Side-chain chemistry of a minibinder against an archaeal Longin domain

A site that combines exposed hydrocarbon, charged groups and the edge of a β-strand poses a mixed chemical problem: a binder must cover the nonpolar surface without stranding polar groups away from water. The FUZ/MON1/HPS1 first Longin domain-containing protein of Candidatus Lokiarchaeota archaeon presents such a site to a 76-residue minibinder. All structures here are computational predictions, and all outcomes are calculated from their interfaces rather than measured.

Target sequence: MTPTISLYIVDEFWIINFDGIPLFSYSPREELSSILISSFFSAIQKFALRTDDSNSKYINSLSLGESNFNFMVNNEYELYFISKSTKKIKEKLINKHLKEIEQMFLSKFEEDVKNFSGEITKFDKFEPTFEKYFKDKFTKLKSMW

Starting binder: ERLSAAEIERTARAHARRVFRLADELERFDPETGDPAEKPELLRELRRAAYDYARFFFRYMLGGRSEAIPFHYTGN

This is the structural model for those sequences.
Amino acid sequence: MTPTISLYIVDEFWIINFDGIPLFSYSPREELSSILISSFFSAIQKFALRTDDSNSKYINSLSLGESNFNFMVNNEYELYFISKSTKKIKEKLINKHLKEIEQMFLSKFEEDVKNFSGEITKFDKFEPTFEKYFKDKFTKLKSMW
Amino acid sequence: ERLSAAEIERTARAHARRVFRLADELERFDPETGDPAEKPELLRELRRAAYDYARFFFRYMLGGRSEAIPFHYTGN
């Protein structure tokens, strides 16, 4: 018996701006447009921002059925970092991962985000860096008991 | 019930436009010159728009059943 079990902490990931433009997405099984998914997430965050007159709010987690989404916001660069999993992840653990991804992304693209022209194809260059992180951190083989 | 890929895209865009429009109206609301009854109405409309979009998203983009949508969230 040779069980190969891939345990996914995170199975999909997005970086979008506050206008709902998808700068980067990683979804091996995604069949729907990342633009449509990004539009939903940005709309939900816009809703959260306007539901309380006296305080800025954003949604840091969202559950829809068996899908669990975690959000990290960078207000300086007006970005959302978003993960999807099919089971709940401890908030501290997922926030650590989202923060590490943010640091890797901004180390490469800080100026492109600051001076965003609407051109998104340059962010495709993040995929090799992210895929290595994904394989190391979000994909585990159950080899130790 | 059944929607084509094109209908899903069109409907999703309509939901998004509705949410952003209502959020924009709330952002532009001037408490010094505006009708004080208008803001609570805009908030109710925005909440309904967000719920409708989450219901649509769950049903057609996540494959769920539309009648079983609470969306549960936490925020700061």
């Amino acid at each position: 018996m040779t069980p190969t079990i891939s345990l996914y902490i995170v199975d999909e990931f997005w970086i979008i701006n506050f206008d709902g433009i998808p700068l980067f997405s990683y979804s091996p099984r995604e069949e729907l447009s990342s633009i449509l998914i990004s539009s939903f997430f940005s709309a939900i965050q816009k809703f959260a921002l306007r539901t309380d007159d006296s305080n800025s709010k954003y949604i840091n987690s969202l559950s829809l059925g068996e899908s669990n989404f975690n959000f990290m916001v960078n207000n300086e660069y007006e970005l959302y970092f978003i993960s999807k999993s099919t089971k709940k992840i401890k908030e501290k653990l997922i926030n650590k991962h989202l923060k590490e991804i943010e640091q890797m992304f901004l180390s490469k693209f800080e100026e492109d985000v600051k001076n965003f022209s609407g051109e998104i194809t340059k962010f495709d260059k993040f995929e090799p860096t992210f895929e290595k992180y994904f394989k190391d951190k979000f994909t585990k083989l159950k080899s130790m008991w | 019930e059944r929607l084509s890929a094109a209908e899903i895209e069109r409907t999703a865009r309509a939901h998004a436009r509705r949410v952003f429009r209502l959020a924009d109206e709330l952002e532009r609301f001037d408490p010094e010159t505006g009708d004080p009854a208008e803001k609570p109405e805009l908030l109710r409309e925005l909440r309904r728009a967000a719920y409708d979009y989450a219901r649509f998203f769950f049903r057609y983009m996540l494959g769920g059943r539309s009648e079983a949508i609470p969306f549960h969230y936490t925020g700061n």

The starting binder lays two helices against the target helix bearing Phe40, Ala43 and Phe47, and pairs a short strand with the target strand around Asn60 to Ser63. Each candidate is made from the incumbent, the best design so far, and compared with it. Substitutions carry forward only when a candidate becomes the incumbent.

H72N is predicted to leave binding essentially unchanged. Both residues hydrogen-bond to target Ser63 through the backbone, an interaction that needs no particular side chain.

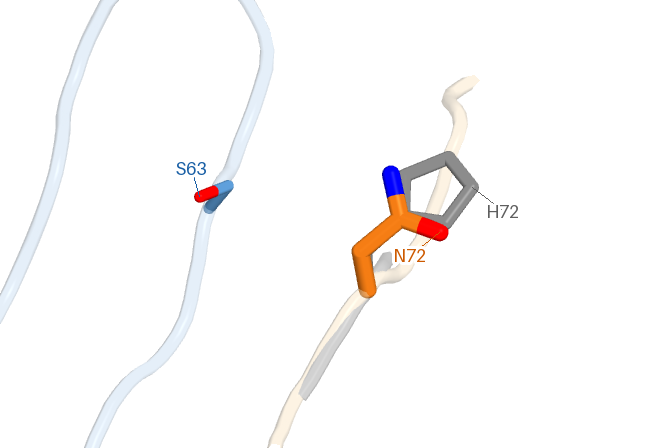
H72N beside target Ser63, with the old side chain gray, the new one orange and the target blue. Each close-up shows one of several predicted models, with close polar atoms joined by dashes; some don't hold up in repeat predictions, and the text doesn't count them.

A68Y/P70E is predicted to strengthen binding and becomes the incumbent. Where alanine had no steady contact, binder Tyr68 rests against target Ser63, Gly65 and Lys87 and forms a backbone hydrogen bond with Gly65. Binder Glu70 pairs with the backbone of target Ser63, while binder His72 shifts from Ser63 to target Asn60. Replacing proline restores an amide hydrogen, which may permit this new strand register, although neither substitution can be credited alone.

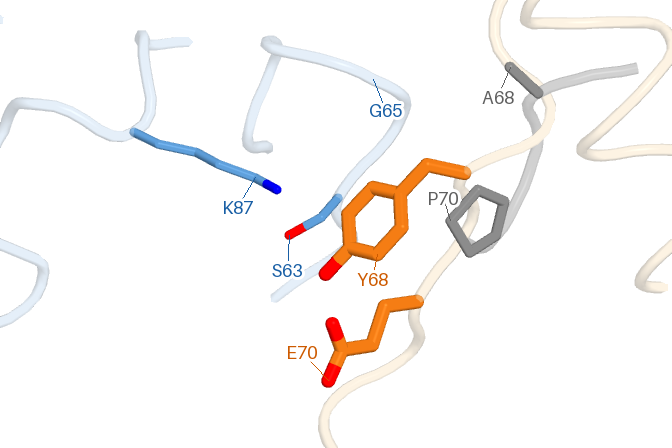
A68Y/P70E with target Ser63, Gly65 and Lys87, the old binder superimposed on the new pose.

R47K makes no appreciable difference to predicted binding. Lysine lies against target Phe47 as arginine does, presumably offering a similar aliphatic stem.

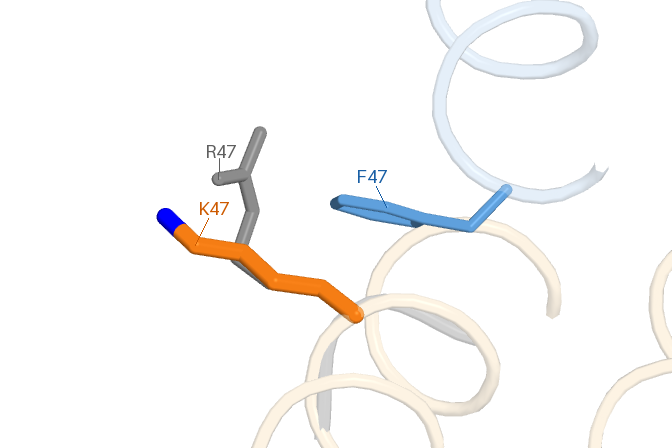
R47K beside target Phe47.

L26I/F71P is expected to be a much weaker binder. Binder Phe71 spans target Ile44, Phe47, Ile59 and Leu62, whereas proline reaches only Leu62 and is poorly suited to a strand. Emptying this hydrophobic patch is a likely cause, though binder residue 26 also largely withdraws from target Arg50.

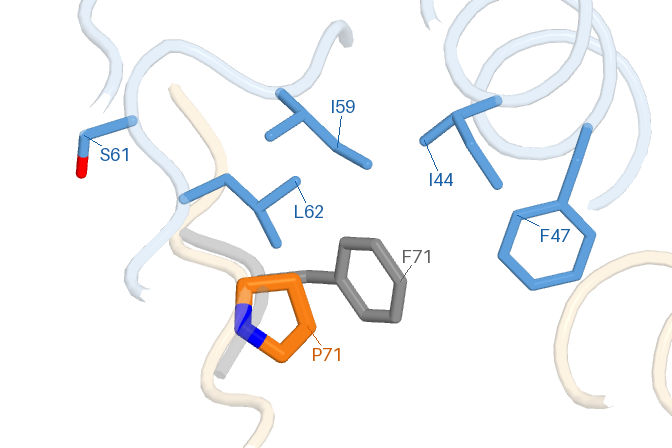
F71P among target Ile44, Phe47, Ile59 and Leu62.

E27W/Y53V is predicted to weaken binding severely. In the incumbent, binder Glu27 leans on target Arg50, and binder Tyr53 covers target Phe40 and Ala43 while hydrogen-bonding to the Phe40 backbone. Valine is short and has no hydroxyl, but the candidate cannot be placed reliably, so its contacts are unknown.

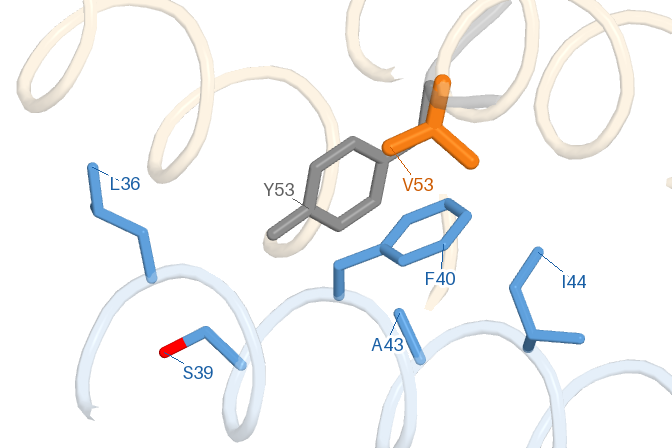
Y53V near target Phe40, Ala43 and Ile44.

Y73I yields a stronger predicted binder and is carried forward. Isoleucine keeps the tyrosine's contacts with target Ala48 and Ile59 and adds target Phe47 and Lys57. A β-branched aliphatic residue favors strand geometry and may fit better between the target's helix and strand. Elsewhere, binder Lys39 gains a salt bridge to target Asp53, and binder Asn76 bonds to target Ser56.

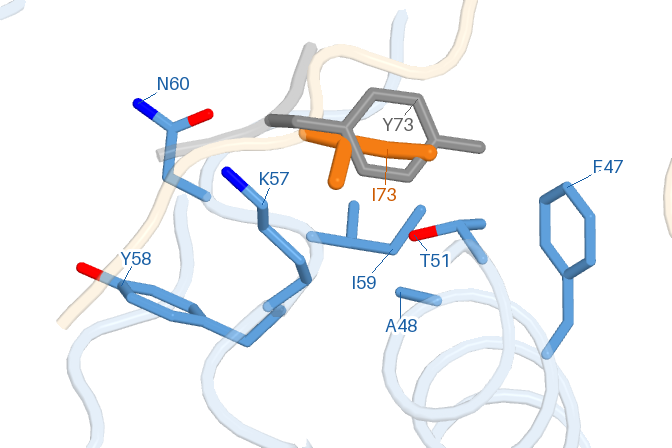
Y73I among target Phe47, Ala48, Lys57 and Ile59.

F20N/I73M is expected to bind about as well as the incumbent. Methionine retains target Phe47, Ala48 and Ile59, exchanging Lys57 for Thr51. Binder Asn20 gives up most of the phenylalanine's contact with target Ser42, Ala43 and Lys46, but binder Asp24 now forms a salt bridge with that lysine. These gains and losses may cancel.

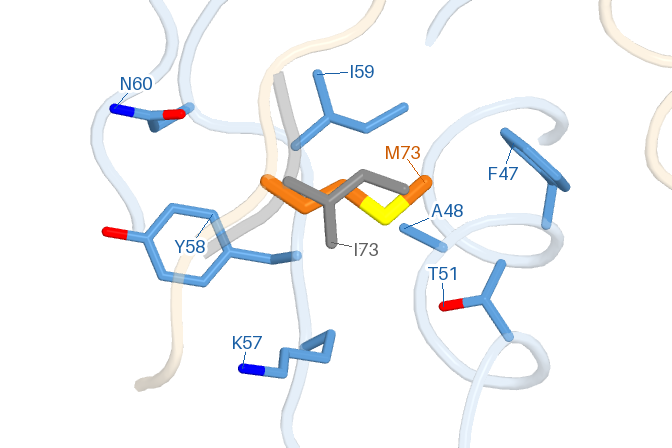
I73M with target Phe47, Ala48, Thr51, Lys57 and Ile59.

Y53Q is predicted to weaken binding. Glutamine still touches target Phe40 but loses both the hydrogen bond to its backbone and the contact with target Ala43. Polarity alone, it seems, cannot replace a ring that holds a hydroxyl in position.

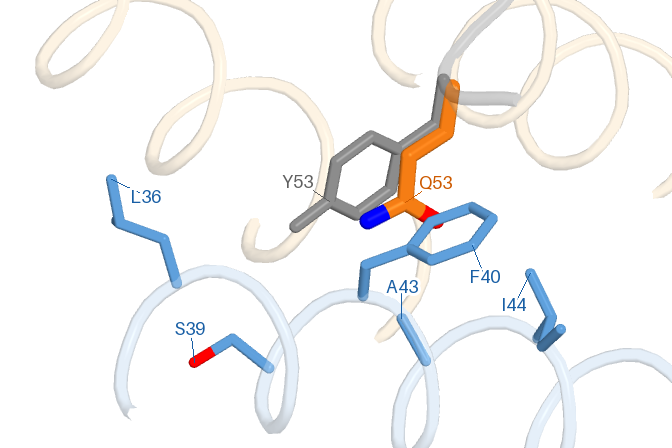
Y53Q near target Phe40 and Ala43.

H72A/I73Y is expected to be a weaker binder. Binder Ala72 preserves backbone pairing with target Asn60 and Ser61 but no longer packs against Ser61. The returning tyrosine loses target Phe47 and Lys57, and the salt bridge to target Asp53 disappears. This agrees with the isolated Y73I result, though alanine may contribute.

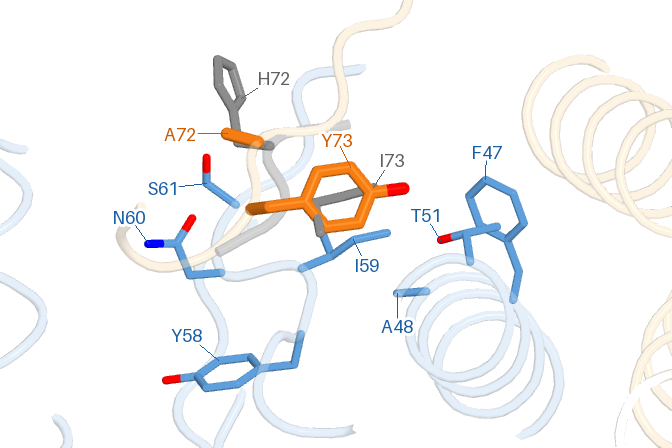
H72A/I73Y with target Phe47, Ala48, Ile59, Asn60 and Ser61.

With V19Y/F71S, predicted binding weakens sharply, and no trustworthy arrangement of the complex emerges. Serine removes the ring from the target's hydrophobic patch, while tyrosine may crowd target Ala43, where binder Val19 sits. Either could be responsible.

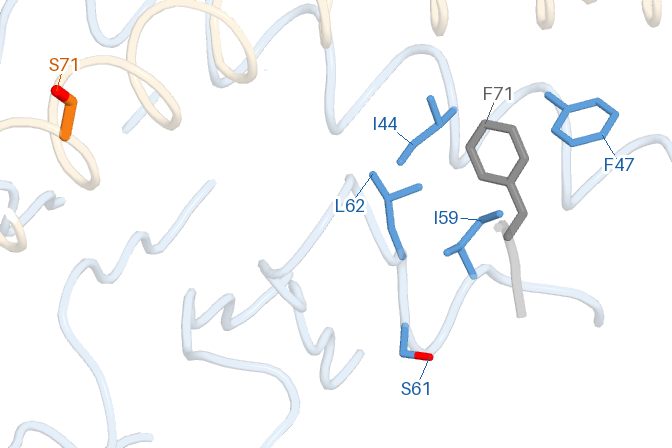
F71S overlaid on the earlier design's pose, with target Ile44, Phe47, Ile59 and Leu62.

F71W leaves predicted binding about level. Tryptophan covers target Phe47, Ile59 and Leu62 but misses Ile44. The patch appears to accept a larger aromatic group without rewarding it.

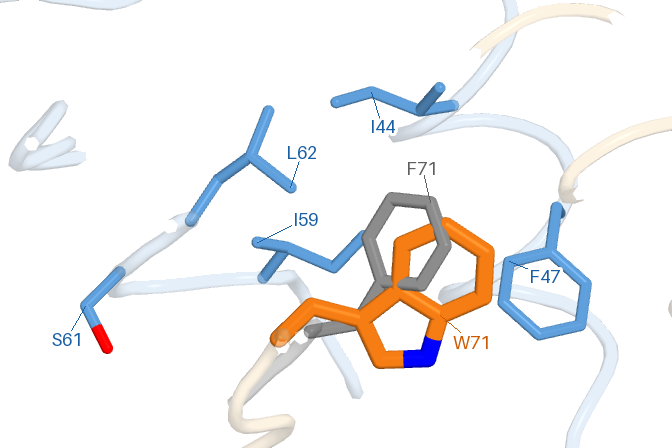
F71W among target Ile44, Phe47, Ile59 and Leu62.

Y53L/F71D is expected to be a far weaker binder. Its position on the target is too uncertain to assign contacts. Leucine cannot reproduce the tyrosine's hydrogen bond, and aspartate would bring a charge into nonpolar surroundings, so both substitutions are plausible liabilities.

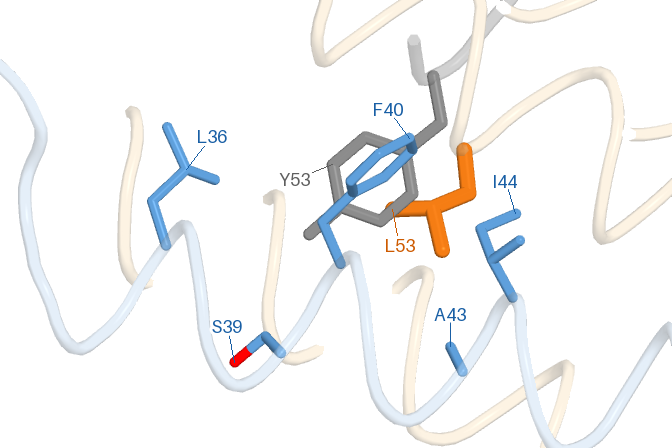
Y53L near target Phe40, Ala43 and Ile44.

F20N/F58D is predicted to strengthen binding and replaces the incumbent. As before, removing the ring at binder position 20 accompanies a salt bridge from binder Asp24 to target Lys46. In the second helix, binder Asp58 keeps contact with target Leu64 but loses Gly65, and binder Leu62 also settles against Leu64. The contacts do not clearly explain the gain, and since F20N is neutral when paired with I73M, credit remains with the pair.

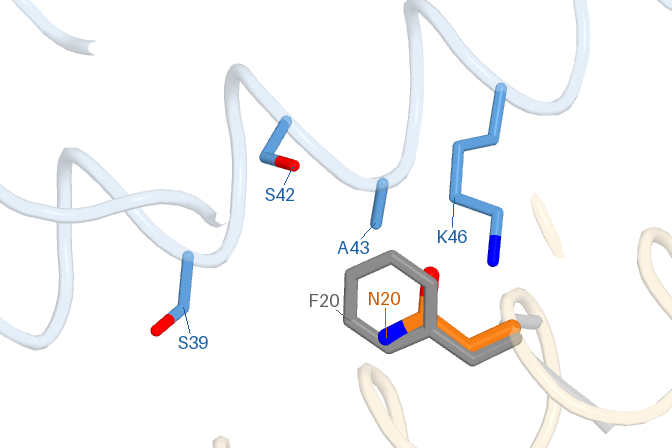
F20N beside target Ser39, Ser42, Ala43 and Lys46.

M61I/G75P has little effect on predicted binding. Isoleucine takes over the methionine's contact with target Leu36, and proline, at the end of the binder strand, meets target Lys57 without evident benefit.

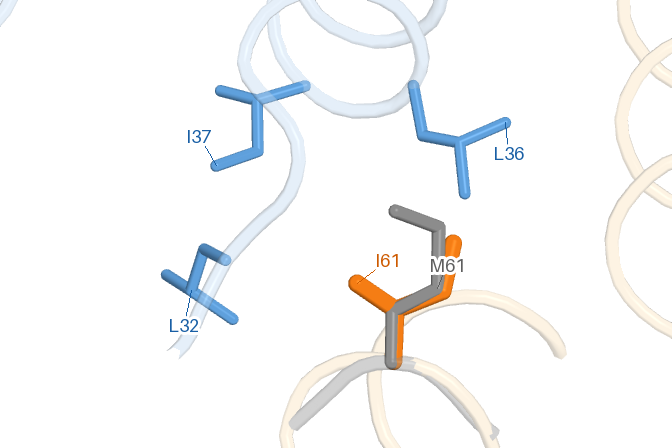
M61I near target Leu32, Leu36 and Ile37.

E70P/I73F is predicted to weaken binding. Proline loses the backbone bond to target Ser63, and binder Tyr68 loses its own to target Gly65. Binder Phe73 retains target Phe47 and Ala48 and trades Lys57 for Ile59. Frayed strand pairing is a reasonable explanation, though the ring may also fit less well.

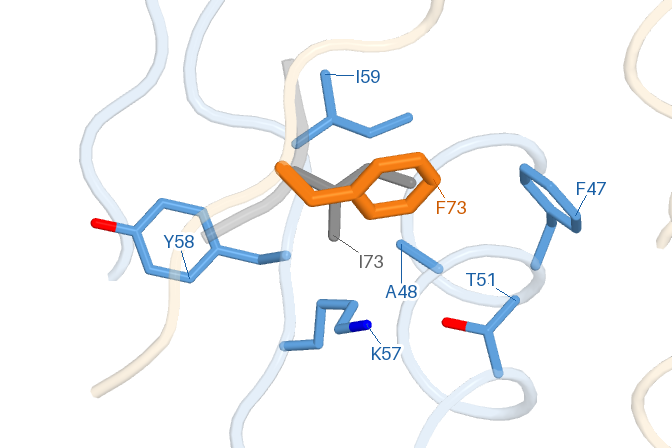
I73F among target Phe47, Ala48, Lys57 and Ile59.

E70P/H72A gives a weaker predicted binder. Binder Pro70 now pairs with target Gly65 and binder Ala72 with target Ser63, resembling the starting register, and the salt bridge to target Asp53 is lost. Both candidates that restore this proline disturb the pairing, which implicates it without isolating it.

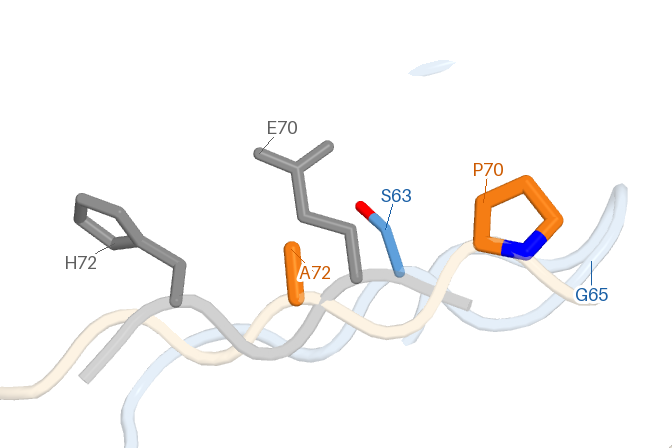
E70P/H72A with target Ser63 and Gly65, the old binder superimposed on the new pose.

K39Y/L46F is expected to bind far more weakly. Binder Tyr39 forfeits the salt bridge to target Asp53 and finds no lasting partner. Binder Phe46 keeps target Phe47 but contacts target Lys46 instead of Arg50, and that lysine loses its salt bridge with binder Asp24. The lost charge pairing may outweigh a new hydrogen bond from binder Asn20 to the same lysine.

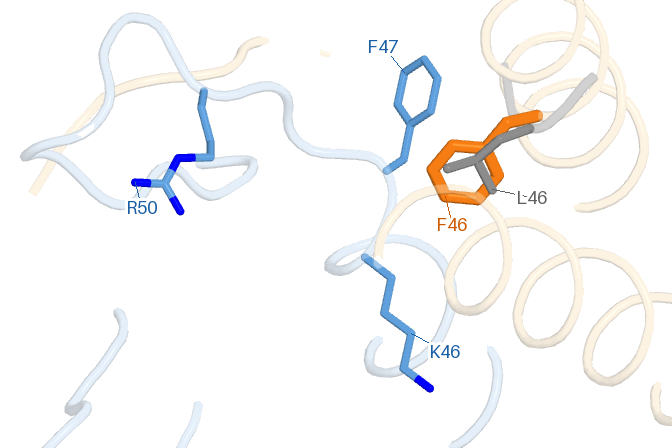
L46F beside target Lys46, Phe47 and Arg50.

Y53M is predicted to weaken binding. Methionine covers target Phe40 and Ala43 and even reaches Ile44, but makes no hydrogen bond to the Phe40 backbone. Taken with Y53Q, this suggests that the position benefits from tyrosine's combination of ring and hydroxyl.

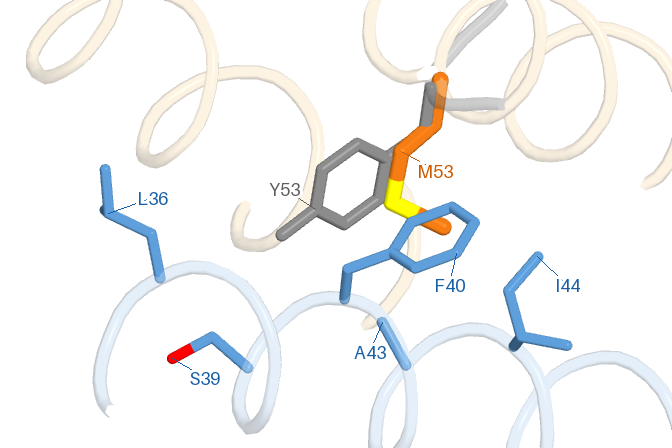
Y53M near target Phe40, Ala43 and Ile44.

E9Y/E27Q is expected to match the incumbent, more or less. These first-helix positions keep their contacts with target Leu36 and Arg50, respectively. Neither glutamate forms a salt bridge to the target in the incumbent, which may be why their charges seem dispensable.

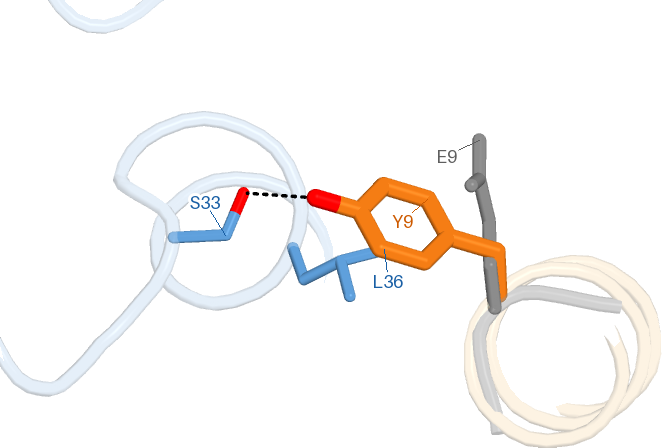
E9Y beside target Ser33 and Leu36.

The best design overall carries F20N/F58D/A68Y/P70E/Y73I. Its interface is modelled with confidence, and it is predicted to bind far more strongly than the starting design.

Final binder: ERLSAAEIERTARAHARRVNRLADELERFDPETGDPAEKPELLRELRRAAYDYARFFDRYMLGGRSEYIEFHITGN

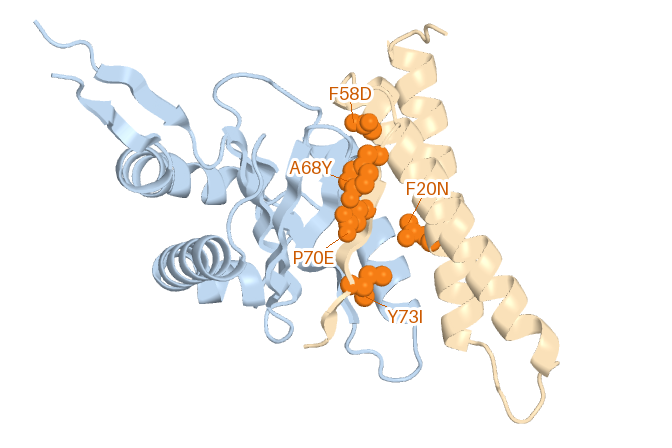
The final complex, with the target pale blue, the binder pale orange and side chains that differ from the start as orange spheres.

The predictions favor a binder that joins hydrophobic packing to a well-registered strand. On the binder, they favor tyrosine at 53 for target Phe40 and Ala43, phenylalanine or tryptophan at 71 for the patch around target Phe47, Ile59 and Leu62, and an aliphatic residue at 73, isoleucine or perhaps methionine. Backbone bonds from binder Tyr68, Glu70, His72 and Thr74 run along the target from Gly65 to Tyr58, while binder Asp24 and Lys39 complement target Lys46 and Asp53. Binder positions 9, 27, 47 and 61 appear more permissive. The predictions disfavor replacing binder Tyr53 or placing tyrosine at 73 and, on the less certain evidence of paired substitutions, proline at 70 or 71, small polar or charged residues at 71, and bulky replacements that disrupt the salt bridges.